# Recognition of a helical surface on a mitochondrial import subunit

A lone tryptophan marked one edge of the binding site on the target, an arthropod mitochondrial import inner membrane translocase subunit. Beside it ran a helical surface of leucines, methionines and alanines, bordered by glutamines and aspartates.

Target sequence: MAMANVDKGELMDQVKQQIAVANAQELLTQMTEKCFKKCVNKPGTSLDSSEQKCISMCMDRFMDSWNLISRVYGQRIQREQSKF

Starting minibinder, 74 residues: SEEEKKEIKAALKSLKEEIKKFGEKHPEFRKLASFLIKQIEEFEKKGSLEALEQVFPIFQSFLSELEKLMSKAN

In silico complex, binder last:
């Protein structure tokens, strides 16, 4: 099969990219599902400024968590590569 | 192919411009707009053609949902 001829480094990069895509999709899905459900009181009507601020703050929380996780993960990858 | 990769990168550039305009129009989401642009740029640095093709609709759909919600506010 074609996969058997792929260099191990290229396969690892493909897996890392697939995980990154899945994580981005999950993050954005969680932001919309959780923040809209929490903050939008009248679906289908205009958002007032209170609802907009609620959504903004809710999404900020997800972004902060994502940035922390990404920083820790990136630091581990750099340390592993620098050991070689 | 090279042409497909060029096309998806052009589409991602256009999407980043739309996200930037969204953050300018809605200052309360400026931090979110910057975050989304940063994530797209990280994919652009390391992403294969397949990864770029997968992330474009993900970010585009997210922005579209936000724009629909905000446009109903008039």
């Amino acid at each position: 099969m074609a996969m058997a001829n792929v260099d191990k480094g290229e396969l690892m990069d493909q897996v890392k990219q697939q995980i990154a895509v899945a994580n981005a999709q999950e993050l954005l899905t969680q932001m919309t599902e959780k923040c809209f459900k929490k903050c939008v009181n009248k679906p289908g009507t205009s958002l007032d400024s209170s609802e907009q601020k609620c959504i903004s703050m809710c999404m900020d929380r997800f972004m902060d968590s994502w940035n922390l996780i990404s920083r820790v993960y990136g630091q581990r990858i750099q340390r592993e590569q620098s050991k070689f | 192919s090279e042409e497909e990769k060029k096309e998806i990168k052009a589409a991602l550039k256009s999407l980043k411009e739309e996200i930037k305009k969204f953050g300018e129009k809605h200052p309360e989401f400026r931090k979110l707009a910057s975050f989304l642009i940063k994530q797209i740029e990280e994919f652009e640095k390391k992403g294969s053609l397949e990864a770029l093709e997968q992330v474009f609709p993900i970010f585009q759909s997210f922005l579209s949902e936000l724009e629909k919600l905000m446009s109903k506010a008039n």

Every structure and every effect on binding described here was computed by a predictive model, and none was measured.

The binder's second and third helices formed most of the interface. Its F35 lay against target W66, F43 covered target A20, V21 and A24, and F62 sat in the middle of the site. Each mutant was built from and compared with the reference, the best design so far, which at first was the starting sequence.

## The central hydrophobic surface

The mutant F29L/L36E/F62H left predicted affinity essentially unchanged and was not adopted. Binder F62 had rested against target L28, M31, T32 and M59, whereas histidine kept L28 and hydrogen-bonded to T32. Binder L29 made only slight contacts, while E36 leaned more fully on target L28. These gains and losses may have balanced.

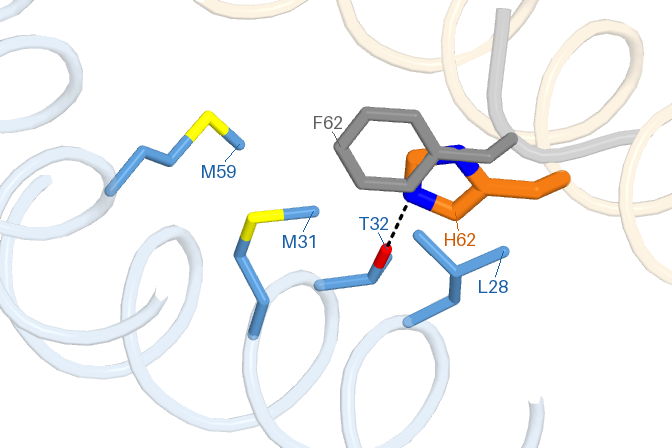
F62H beside target L28, M31, T32 and M59, with the old side chain in gray, the new one in orange and target residues in blue. Throughout, dashed lines are the polar contacts of just the one model drawn; some don't hold up in repeat predictions, and the text doesn't count them.

L32D/F43Y/A51I was predicted to destabilize the complex severely. The original residues had touched target M63, the A20/V21/A24 patch and Q17, respectively, but the mutant could not be placed reliably. Burying a carboxylate against methionine was a plausible cost, though inseparable from the added bulk at the other positions.

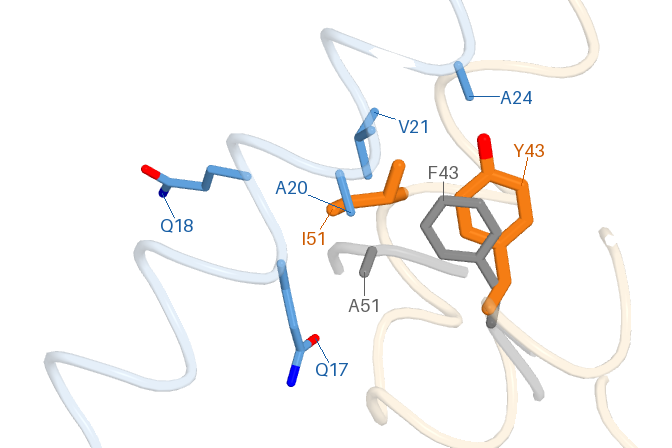
F43Y and A51I laid onto the reference pose, near target Q17, A20, V21 and A24.

F35S/V55Q/A73E underperformed heavily in silico. Binder F35 had spanned target L27, M63, W66 and N67, V55 had grazed target V21, and A73 had met the target's S46/L47 loop. No dependable arrangement emerged, perhaps because a small, polar serine could not cover the surface that the ring had shielded.

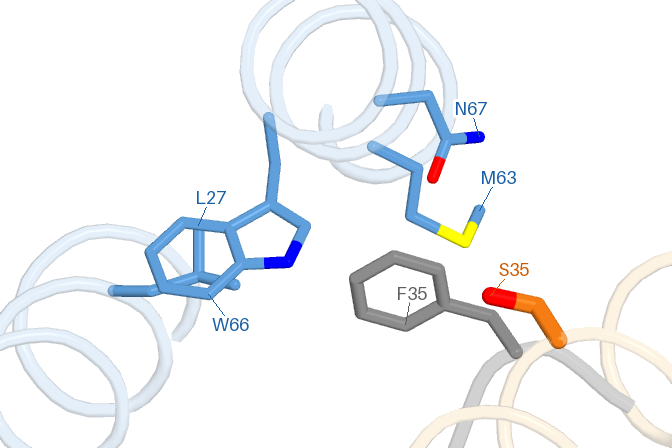
F35S superimposed on the reference pose, with target L27, M63, W66 and N67.

Predicted affinity was far lower for F43K/K46L/F62Y, whose binding mode was uncertain. Binder K46 had engaged target Q17 through a backbone hydrogen bond, which leucine could in principle retain. The likelier liabilities were a charge facing target A20, V21 and A24, and a hydroxyl added near target M31 and M59.

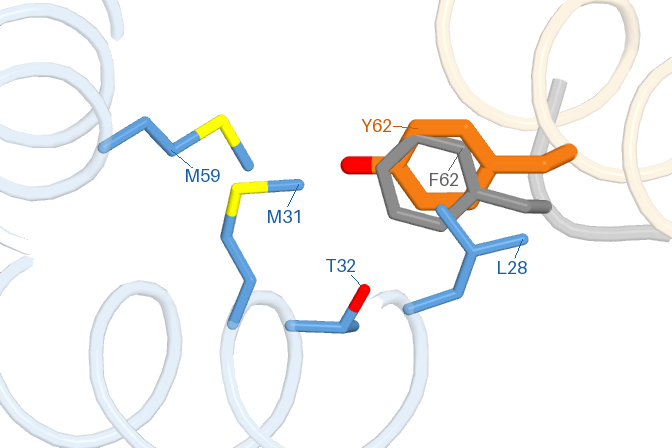
F62Y among target L28, M31, T32 and M59.

## The alanine patch and the tryptophan edge

E28T/F43V/V55W also fell far below the reference in silico. Binder V43 no longer held the A20/V21/A24 patch, and T28 touched target Q52 in place of the backbone hydrogen bond to S56. The new W55 reached target V21, A24 and W66, but binder F35 and F59 both lost contacts. The bulky indole may have displaced useful packing while making its own.

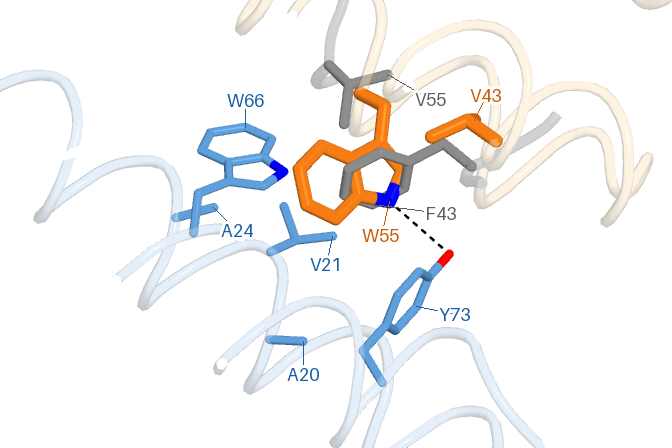
V55W and F43V with target A20, V21, A24, W66 and Y73.

For F35L/F43S/Q54V, the prediction was a much less stable complex. The mutations removed the rings facing target W66 and the alanine patch, along with a glutamine lying on target V21. The new contacts could not be established, but the smaller side chains probably left these surfaces poorly covered.

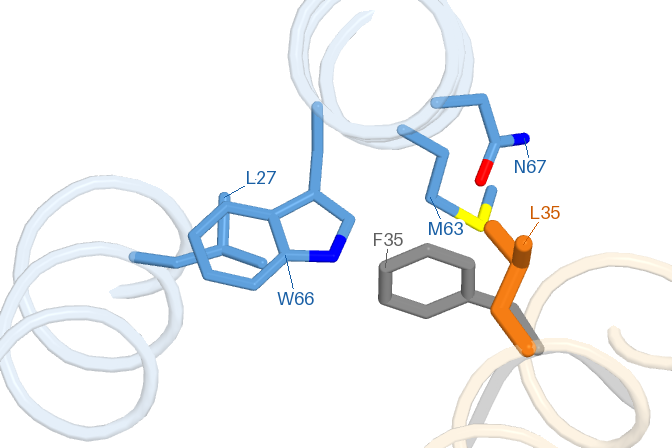
F35L overlaid on the reference pose, beside target L27, M63, W66 and N67.

F35M/F62Y/A73T lowered predicted affinity sharply and yielded no trustworthy geometry. Methionine preserved hydrophobicity opposite target W66, but lacked the flat, rigid face of phenylalanine. That difference may have mattered, as may the hydroxyl introduced near target M31 and M59.

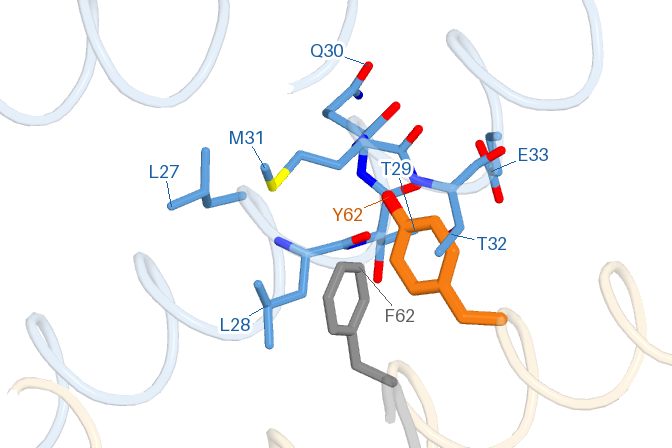
F62Y placed on the reference pose, along target residues L27 to E33.

## The methionine ridge and the neighbouring loop

E28S/L32M/F59V was expected to destabilize the complex greatly. Binder E28 had made a backbone hydrogen bond with target S56, L32 had lain on M63, and F59 had covered target A24 and L28. Shrinking F59 could have opened a cavity, although the mutant's position was too uncertain to show it.

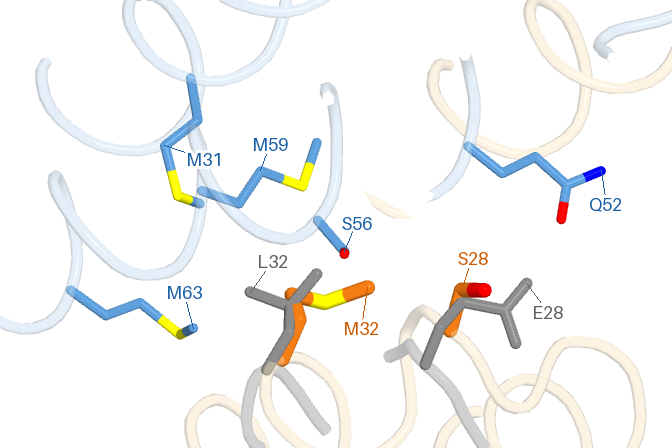
L32M and E28S near target M31, Q52, S56, M59 and M63.

Q39M/K72D/A73N performed on a par with the reference in silico and was not carried forward. At binder position 39, a hydrogen bond to target W66 gave way to nonpolar contact with A24, L27 and W66. The binder's tail, formerly against target G44, S46 and L47, now only brushed that loop. Either the lost interactions contributed little or the methionine made up for them.

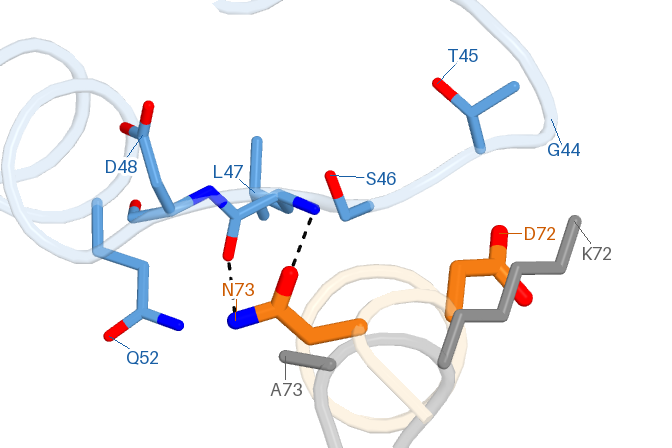
A73N and K72D beside target G44, T45, S46, L47, D48 and Q52.

With L32A/F43L/L66F, predicted affinity dropped steeply. The side chains facing target M63 and the alanine patch became smaller, while the one facing target F36 grew. All remained nonpolar, yet no convincing complex resulted, suggesting that shape mattered as well as hydrophobicity.

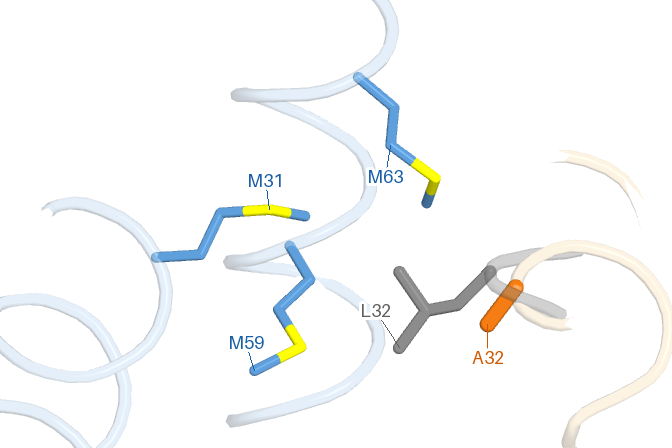
L32A laid onto the reference pose, with target M31, M59 and M63.

## The flanks of the site

F29L/F43H/A51G underperformed by a wide margin in silico, and its contacts remained undefined. F29L had been tolerated in an earlier combination, which pointed toward the other mutations. Histidine offered the target's alanine patch a more polar ring, and glycine may have loosened the binder helix opposite target Q17.

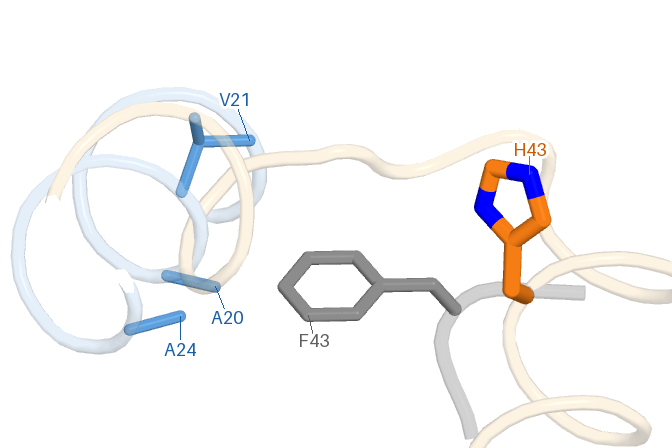
F43H superimposed on the reference pose, facing target A20, V21 and A24.

K31D/F35Y/F43I was predicted to be strongly destabilizing. Binder K31 had lain along target M63 and formed a salt bridge with D64, so aspartate probably turned attraction into repulsion. With two interface phenylalanines also replaced and no reliable structure, the cost could not be apportioned.

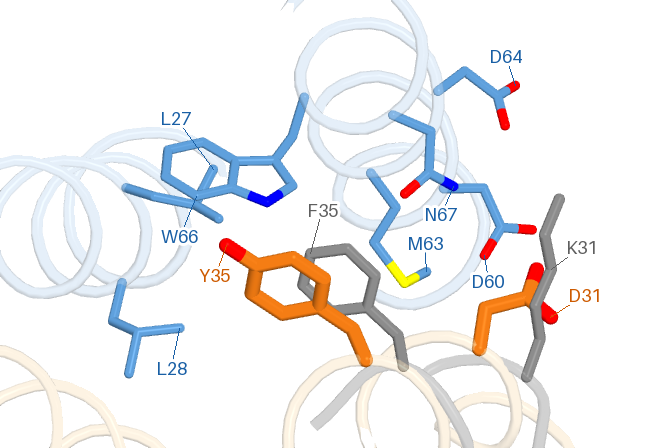
F35Y and K31D overlaid on the reference pose, near target L27, D60, M63, D64 and W66.

E28L/K31R/A51V gave higher predicted affinity and became the reference. Where lysine had paired with target D64, binder R31 bridged both D60 and D64, a role suited to its broad guanidinium group. Binder L28 kept the backbone hydrogen bond to target S56 and added contact with Q52. V51 only skimmed target Q17, Q18 and V21, whereas alanine had rested on Q17. The arginine and leucine thus seemed the likelier contributors, although neither was tested alone.

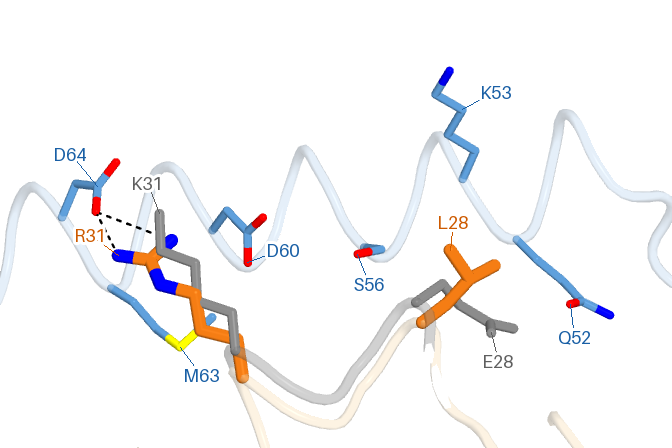
K31R and E28L with target Q52, S56, D60, M63 and D64.

## The surface under the binder's third helix

S48N/E65I/L69A outperformed the new reference in silico and replaced it. Binder E65 had scarcely reached target T32, but isoleucine settled against T32 and F36. A69 gave up the leucine's contact with target V40, kept F36 and L47, and gained a main-chain hydrogen bond with L47. Binder N48 lightly touched target Q14. Better nonpolar coverage of F36 and a closer approach to the target loop may together have explained the gain.

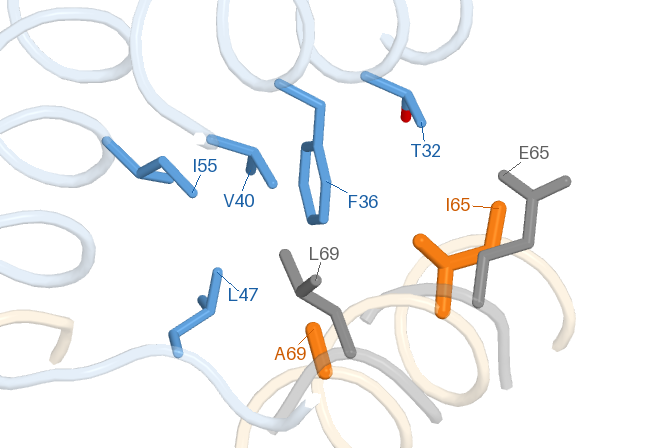
L69A and E65I beside target T32, F36, V40, L47 and I55.

Against this reference, F35Y/L36E/L66M had much lower predicted affinity, and no binding mode was resolved. Binder F35 had covered target L27, M63 and W66, and binder L66 had met target F36 and M59. Since L36E had been tolerated in another combination, the tyrosine hydroxyl or the more flexible methionine seemed more likely responsible.

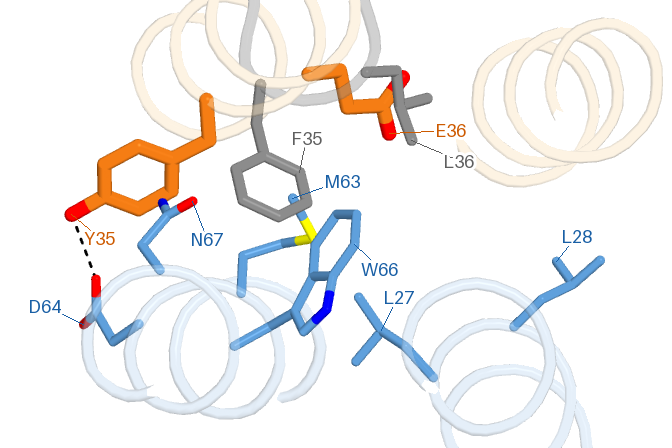
F35Y and L36E near target L27, L28, M63, D64, W66 and N67.

G47K/V51A/S71G was predicted to destabilize the complex markedly, leaving the binder's placement in doubt. The replaced residues had only grazed the target, around Q17 and at S46, and V51A merely restored the starting residue. The contacts did not explain so large a loss.

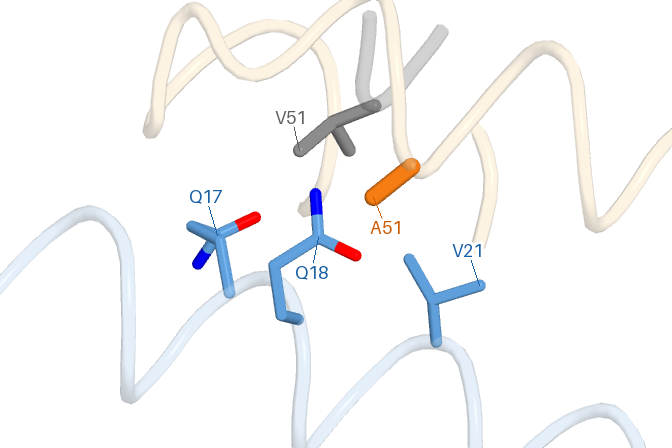
V51A placed on the reference pose, with target Q17, Q18 and V21.

Computed affinity was far lower for I58M/F62H/M70R. Binder M58 extended its reach from target Q25 to V21 and A24, but H62 lost target M31 and M59, and R70 left target Q52. The binder shifted and lost its backbone hydrogen bond to target S56. Unlike in the earlier F62H mutant, histidine made no hydrogen bond to target T32, so tolerance of this mutation may have depended on its surroundings.

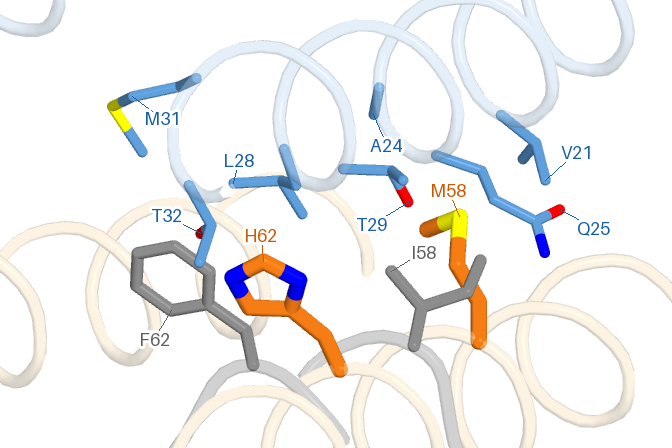
F62H and I58M with target V21, A24, Q25, L28, M31 and T32.

## The interface as a whole

The best design combined E28L/K31R/A51V with S48N/E65I/L69A. It outperformed the starting design in silico, and its interface was modelled with confidence.

Final sequence: SEEEKKEIKAALKSLKEEIKKFGEKHPLFRRLASFLIKQIEEFEKKGNLEVLEQVFPIFQSFLSILEKAMSKAN

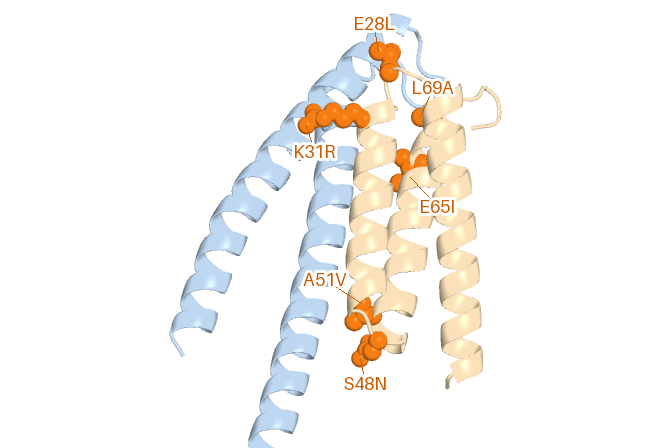
The whole final complex, with the target in pale blue, the binder in pale orange and side chains that differ from the start as orange spheres.

The predictions favored a core of binder phenylalanines: F35 against target L27, M63 and W66, F43 over the alanine patch, F59 on target A24 and L28, and F62 among target L28, M31 and M59. Binder L32 and L66 extended this nonpolar face. Every mutant that altered L32, F35, F43, F59 or L66 fared far worse, though each carried other mutations too. At position 62, histidine was tolerated in only one of its two settings, and tyrosine in neither of its own.

Around the core, the favored binder had arginine at 31 for target D60 and D64, leucine at 28 beside target Q52, isoleucine at 65 against target T32 and F36, and a small alanine at 69 next to the backbone of target L47. These gains came in groups, so individual contributions remained inferences. The predictions argued against acidic residues at binder positions 31 and 32, and against making F35 or F43 smaller, nonaromatic or more polar, even by a single hydroxyl.